Redesigning a nanobody against an SCP2 domain protein

The target is an SCP2 domain-containing protein from Sutcliffiella, possibly just one domain of it: MSVKQAFEDLQKKMNENPEGIQRLSSVYQFDLTDDVTYQIVFKEGQVFILEDVEREADCTLQLSSGDVLKFIDGKLNTTMAFMTGKLKVKGDITLALKLQSAIEKYR

The starting binder is a nanobody: EVQLVESGGGLVQAGESLRLSCAASGSIASFFFIGWYRQPPGKQREGVAAIMIFRGADYAESVKGRFAISKANAKNTVYLQMNSLRPEDTAVYYCKVIKGDDSYWGQGTQVTVSS

Modelled complex:
Amino acid sequence: MSVKQAFEDLQKKMNENPEGIQRLSSVYQFDLTDDVTYQIVFKEGQVFILEDVEREADCTLQLSSGDVLKFIDGKLNTTMAFMTGKLKVKGDITLALKLQSAIEKYR
Amino acid sequence: EVQLVESGGGLVQAGESLRLSCAASGSIASFFFIGWYRQPPGKQREGVAAIMIFRGADYAESVKGRFAISKANAKNTVYLQMNSLRPEDTAVYYCKVIKGDDSYWGQGTQVTVSS
Repeated sequence: MSVKQAFEDLQKKMNENPEGIQRLSSVYQFDLTDDVTYQIVFKEGQVFILEDVEREADCTLQLSSGDVLKFIDGKLNTTMAFMTGKLKVKGDITLALKLQSAIEKYR
Repeated sequence: EVQLVESGGGLVQAGESLRLSCAASGSIASFFFIGWYRQPPGKQREGVAAIMIFRGADYAESVKGRFAISKANAKNTVYLQMNSLRPEDTAVYYCKVIKGDDSYWGQGTQVTVSS
């Protein structure tokens, strides 16, 4: 499964049942160490996927494509990845934690 | 600025328990990251356990089920309960906190587990 397909699948789940994302109103940037950059925008109970840097990001996550797939699937130990430097966060780290919690509602 | 002082290390036999403490110079209630790392002899520092503000406790696989991290906000202290200790747990243990954009480390406390 590609990173693009994984984000699109998550987007479908969230847009069909936005209760778990109603409080998100942020721009997340995913800088993949081995792939292109994605931006995931949460606005008014909807999710938009951008395959380019189009918005100023509130939170940037840098990790491998393999680890982002685990993150989307709720199988990444995010705390340990952060502790070991496999996940780097720029901007408001509390937003990264909120995103992880929201994703876990849709696994 | 935050100062951290670890204590509770020492020499113990395999199978025994130790409780490490990390006393902070200020309030720990607002820290979004509080964690324990360790550096075994001749190896790189590795993560052991952490509490993140919205997630509760997480552990390295090698210590899961044996170690427990906790905090007492009223005492500004972080704890690491280490049960069923093994010789491979021998290391200098460090606490770390992140406040805003800044990381703060303690000086470390030595834990030595003999067979």

The site is largely helical and hydrophobic. Target Phe82 and Met83 meet binder Phe33, Tyr37, Ala50, Met52 and Ile98, while target Thr79 and Gln100 hydrogen-bond to Asp58 and Arg55 in the binder's CDR2 loop. Numbering runs sequentially along each chain. All structures and outcomes here are computed predictions, not measurements.

1. This candidate carries histidine in place of Ile53 and serine in place of Tyr59, and is predicted to underperform the starting design. The original residues only graze target Leu97, Asn77 and Met80, and the candidate has no reliable pose, so contacts do not explain the loss.

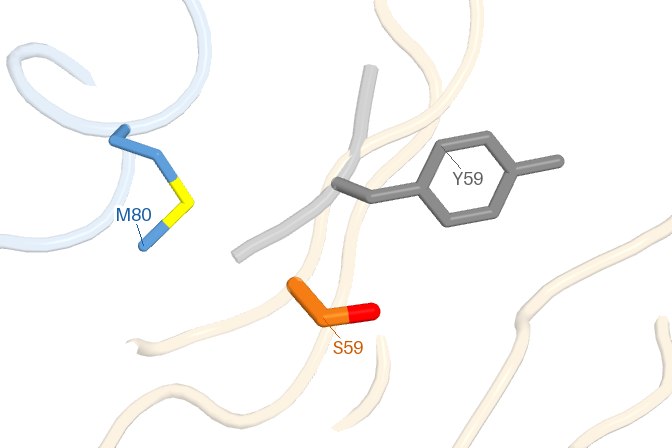
Serine (orange) in place of Tyr59 (gray), with target Met80 (blue). In every panel, a dashed line is a polar contact in that particular model; the text goes by what most predictions agree on, which may be fewer bonds.

2. The variant with tyrosine in place of Phe32 and glycine in place of Phe54 is predicted to bind about as strongly as the start, which stays the running best. Tyr32 keeps the contact with target Ile93, while Gly54 gives up one with target Thr94, suggesting that the ring at 54 is dispensable.

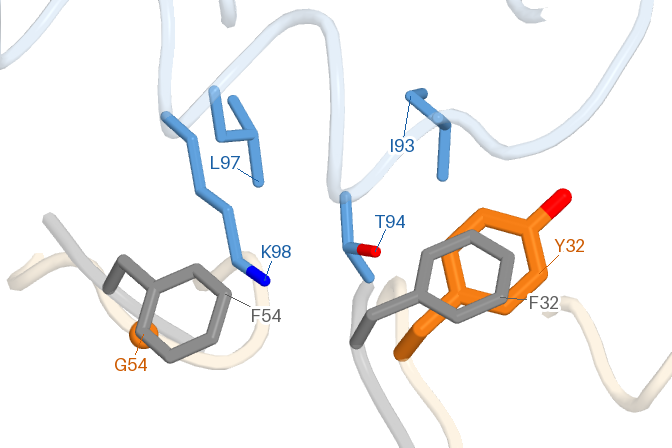
Tyrosine and glycine in place of Phe32 and Phe54, with target Ile93 and Thr94.

3. Putting serine in place of Ala50 and asparagine in place of Phe54 sharply decreases predicted affinity. The old residues rest against target Met83 and Thr94, and no dependable pose remains. A polar hydroxyl may suit the greasy methionine poorly, though neither substitution is tested alone.

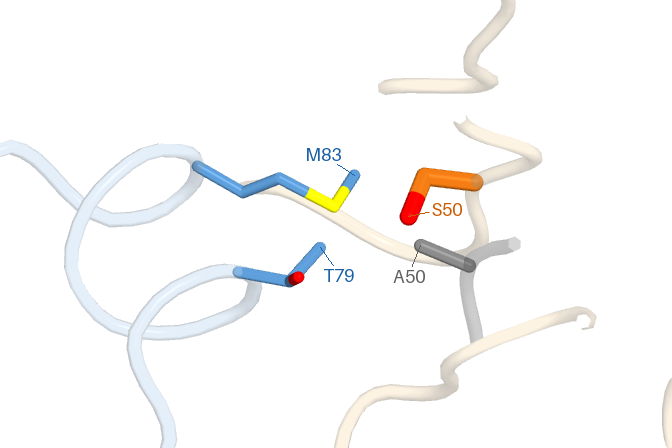
Serine in place of Ala50, with target Thr79 and Met83.

4. With tyrosine in place of Phe33 and alanine in place of Asp58, modelled binding strength is higher, and both carry forward. Tyr33 keeps target Phe82, although it and binder Tyr37 no longer pack against Met83. Ala58 sits against target Thr79 and Met80, and the binder's Gly56 backbone takes over hydrogen bonding to Thr79. A methyl group plausibly suits this patch better than a charge.

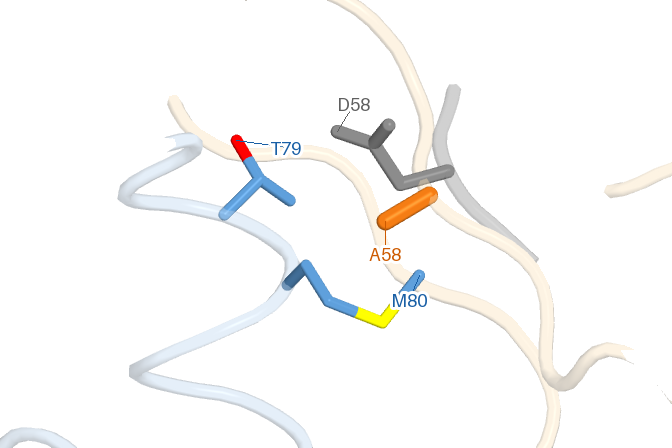
Alanine in place of Asp58, with target Thr79 and Met80 and the earlier binder overlaid on the new pose.

5. Once histidine is in place of Arg55 and tyrosine in place of Asp101, expected affinity is lower. In the running best, Arg55 lies against target Gln100 and forms a salt bridge with Glu104, which the shorter histidine loses. That may outweigh any relief from Tyr101, which replaces a like charge near target Asp92 with a packing contact.

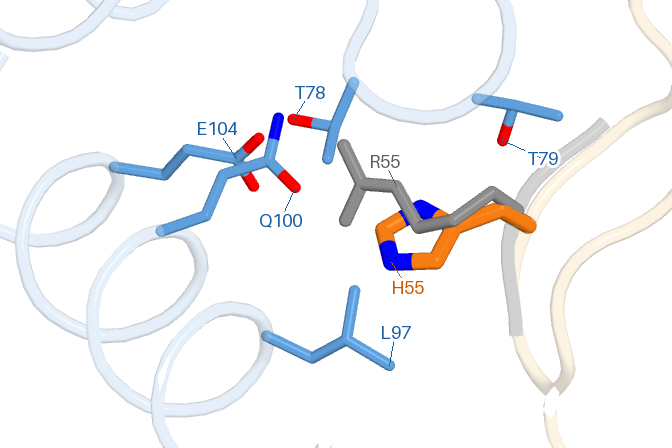
Histidine in place of Arg55, with target Gln100 and Glu104.

6. Here the binder carries isoleucine in place of Phe32 and histidine in place of Tyr33, and is predicted to fall far short of the running best. The original rings cover target Ile93, Thr94 and Phe82. No trustworthy pose shows what their replacements do, but the smaller, more polar histidine may partner Phe82 poorly.

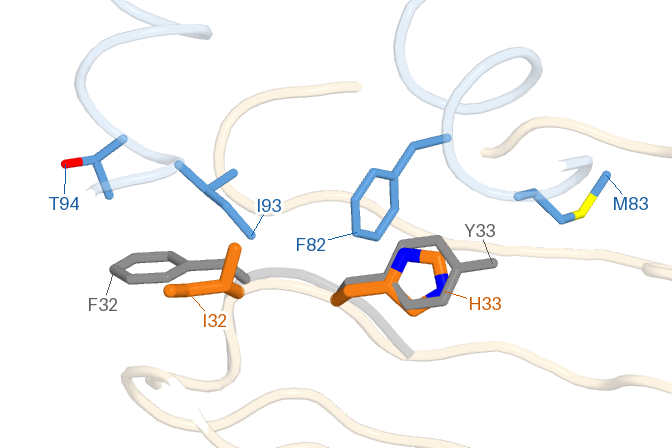
Isoleucine and histidine in place of Phe32 and Tyr33, with target Phe82 and Ile93.

7. The variant with valine in place of Ala50, serine in place of Ile53 and lysine in place of Arg55 is expected to bind far less strongly. Its placement is uncertain. Valine might crowd target Met83, serine might lose a light touch on Leu97, and lysine might not reproduce arginine's contacts with Gln100 and Glu104.

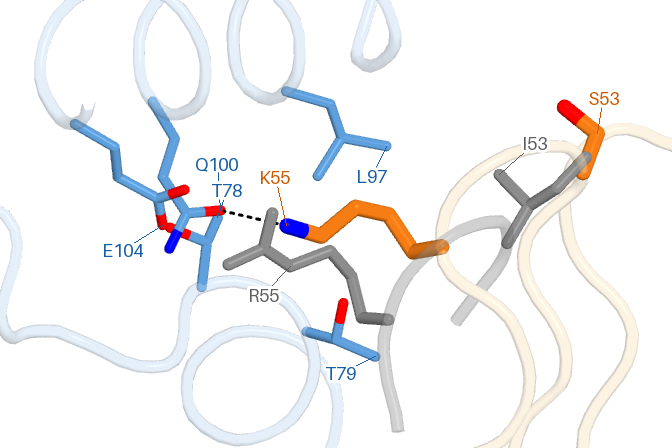
Serine and lysine in place of Ile53 and Arg55, with target Leu97, Gln100 and Glu104.

8. Introducing serine in place of Ile51, histidine in place of Ala58 and methionine in place of Tyr59 greatly decreases computed affinity, leaving no credible pose. Of the three old residues, only Ala58 sits firmly on the target, at Thr79 and Met80, where histidine may be too bulky. Losing Ile51 could also unsettle the binder's fold.

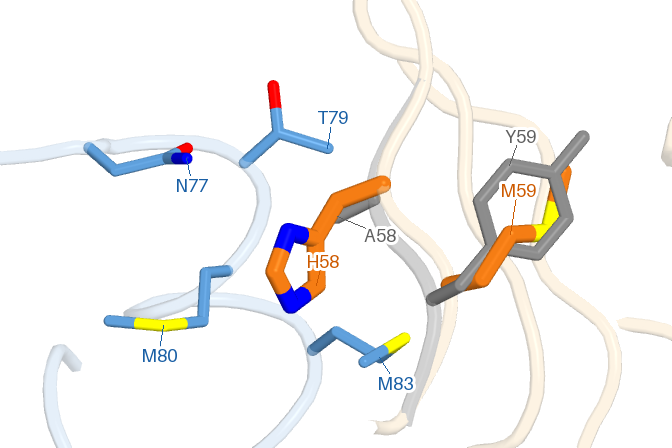
Histidine and methionine in place of Ala58 and Tyr59, with target Thr79, Met80 and Met83.

9. With threonine in place of Tyr33, alanine in place of Gly56 and serine in place of Ala58, predicted binding strength is far lower. These alter the ring against target Phe82, the residue whose backbone bonds to Thr79 and the methyl against Met80. Without a reliable pose, any of them could be responsible.

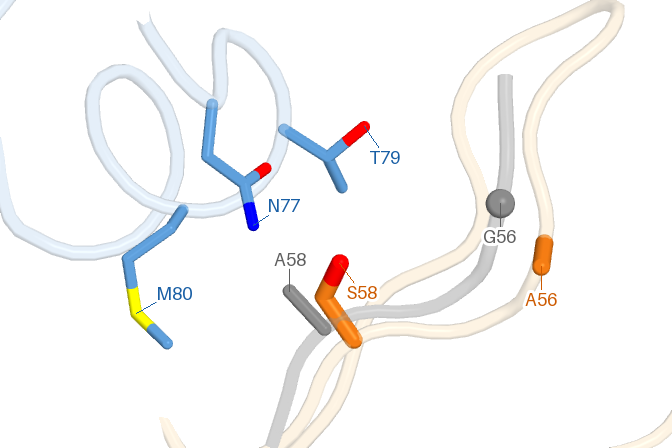
Alanine and serine in place of Gly56 and Ala58, overlaid on the earlier pose, with target Thr79 and Met80.

10. Once isoleucine is in place of Phe32 and aspartate in place of Ser103, expected affinity is higher, and both are kept. Ile32 meets target Ile93 and Thr94 as phenylalanine does, and neither residue at 103 makes a lasting contact, so the gain has no obvious source. It does suggest that histidine is the main problem in candidate 6.

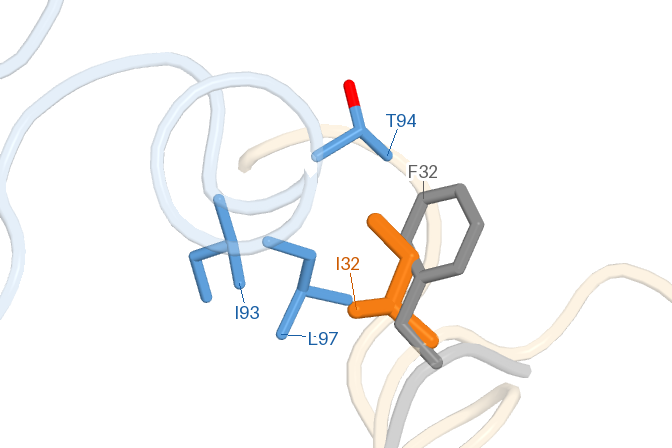
Isoleucine in place of Phe32, with target Ile93 and Thr94.

11. This candidate carries alanine in place of Ile32, phenylalanine in place of Tyr59 and serine in place of Asp101, and is predicted to outperform the running best. All three carry forward. Binder Ser101 removes a negative charge beside target Asp92, hydrogen-bonds to that residue's backbone and nestles against Gly91. Ala32 and Phe59 only skim the target, while binder Met52 gains target Thr78. The serine is a plausible cause, but its effect is not isolated.

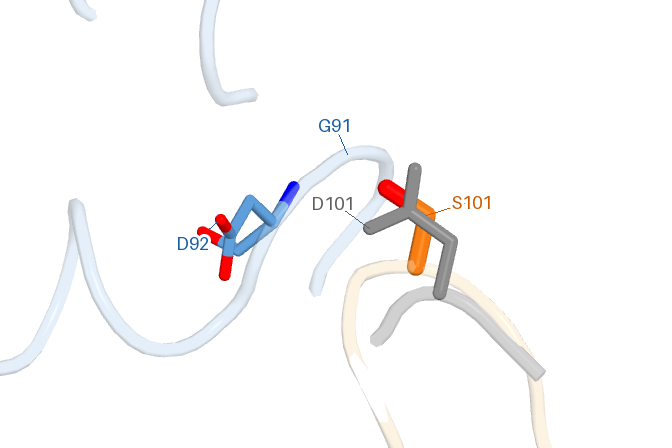
Serine in place of Asp101, with target Gly91 and Asp92.

12. The variant with glutamate in place of Arg55 and isoleucine in place of binder Ser101 is predicted to bind less strongly. Glu55 hydrogen-bonds to target Thr79 and Gln100, but loses arginine's salt bridge to Glu104 and its hydrogen bond to the target's own Ser101. Ile101 still touches target Gly91 and Asp92 without serine's hydrogen bond, and binder Gly56 loses its bond to Thr79.

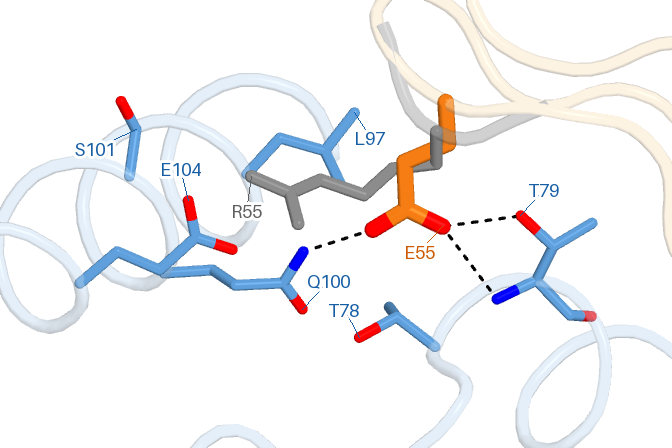
Glutamate in place of Arg55, with target Thr79, Gln100 and Glu104.

13. Placing glycine in place of both Phe54 and Arg55 decreases modelled affinity. Phe54 has no persistent target contact in the running best, so the likelier cost is arginine's hold on target Gln100, Ser101 and Glu104. Gly55 merely brushes target Thr79, and binder Met52 loses Thr78.

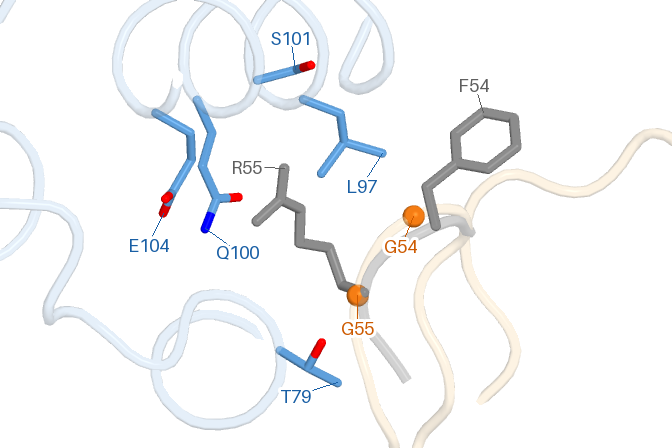
Glycines in place of Phe54 and Arg55, with target Leu97, Gln100 and Glu104.

14. With alanine in place of both Ile53 and Arg55, and aspartate in place of Phe59, computed binding strength is lower. Positions 53 and 59 keep their faint contacts, whereas Ala55 can form neither the salt bridge nor the side-chain hydrogen bond, again pointing to arginine. Binder Met52 also slips off target Ile93.

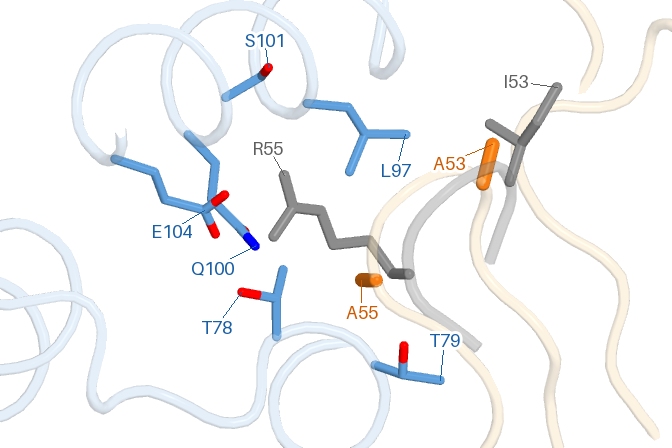
Alanines in place of Ile53 and Arg55, with target Leu97, Gln100 and Glu104.

15. Once phenylalanine is in place of Tyr33, glutamine in place of Arg55 and asparagine in place of binder Ser101, expected affinity is far lower. Phe33 retains target Phe82, and Asn101 the bond to Asp92. Neutral Gln55 bonds to target Gln100 but loses Glu104, and the link from binder Gly56 to Thr79 disappears. Candidate 12 suffers similar losses, so these do not fully explain the larger drop.

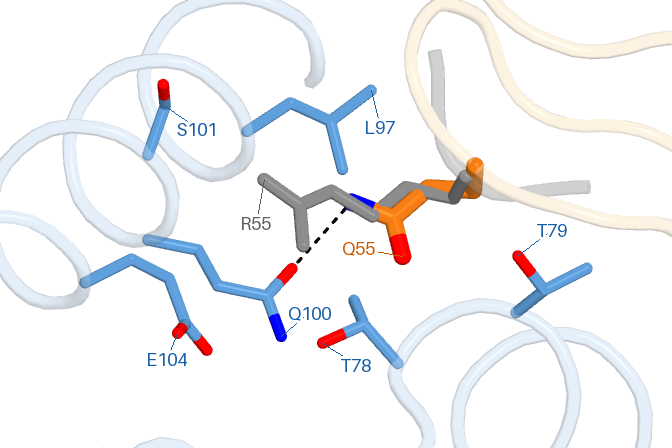
Glutamine in place of Arg55, with target Gln100 and Glu104.

16. Here the binder carries phenylalanine in place of Tyr33, valine in place of Ile53 and proline in place of Ser101, and is predicted to trail the running best. Contacts at 33 and 53 are unchanged. Proline stays against target Gly91 but cannot donate a hydrogen bond, and the bond to Asp92 vanishes. That may be the cost, as may tyrosine's missing hydroxyl.

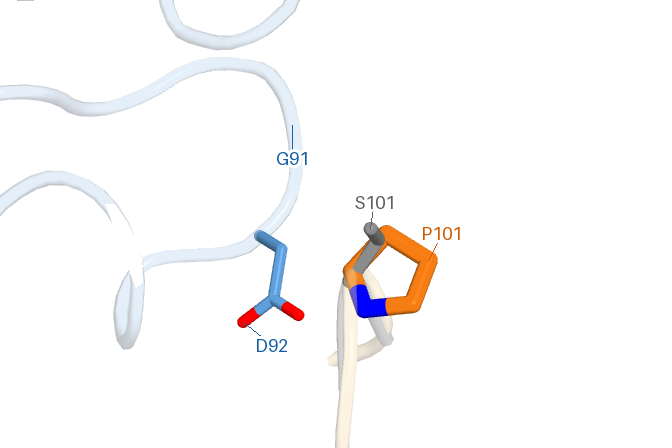
Proline in place of binder Ser101, with target Gly91 and Asp92.

17. The variant with alanine in place of Met52 and aspartate in place of Arg55 is expected to bind less strongly. Ala52 keeps target Thr79 and Leu97 but no longer reaches Thr78, Phe82 or Ile93. Asp55 bonds to target Thr79 and forfeits the salt bridge. Binder Phe54 settles onto target Leu97 and Lys98, apparently without making up the difference.

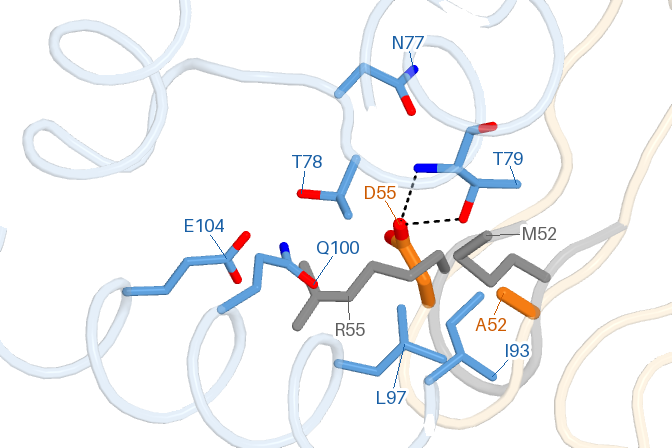
Alanine and aspartate in place of Met52 and Arg55, with target Thr79, Ile93, Leu97 and Glu104.

Candidate 11 is the best overall, with a confidently modelled interface and far stronger predicted binding than the start. It has acquired Ala32, Tyr33, Ala58, Phe59, Ser101 and Asp103: EVQLVESGGGLVQAGESLRLSCAASGSIASFAYIGWYRQPPGKQREGVAAIMIFRGAAFAESVKGRFAISKANAKNTVYLQMNSLRPEDTAVYYCKVIKGSDDYWGQGTQVTVSS

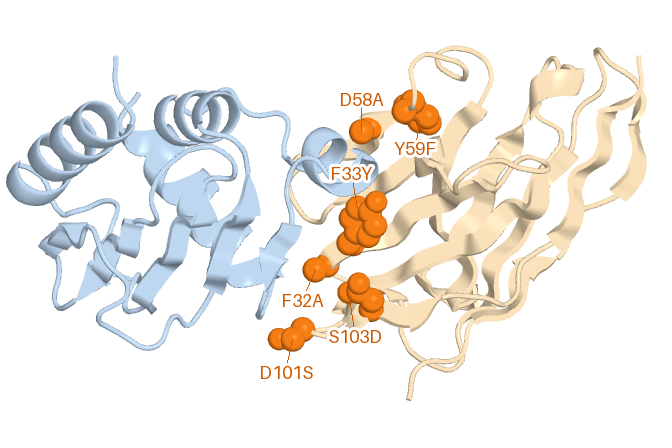
The final complex, with the target pale blue, the binder pale orange and side chains that differ from the start as orange spheres.

The predictions favor a hydrophobic center with polar contacts at its edges. In the center, binder Tyr33 and Ile98 cover target Phe82, the long Met52 spans Thr78, Thr79, Phe82, Ile93 and Leu97, and small alanines at 50 and 58 fit against Met83 and Met80. Around it, they favor arginine at 55 for target Glu104, the Gly56 backbone for Thr79, and a small, neutral hydrogen-bonding residue at 101 for the Asp92 backbone. Binder position 32 accepts several sizes.

They disfavor replacing Arg55, shortening Met52, putting smaller polar residues at 33, adding bulk or polarity at 50 or 58, and placing negative charge beside target Asp92. Every candidate combines substitutions, so each of these preferences remains an inference.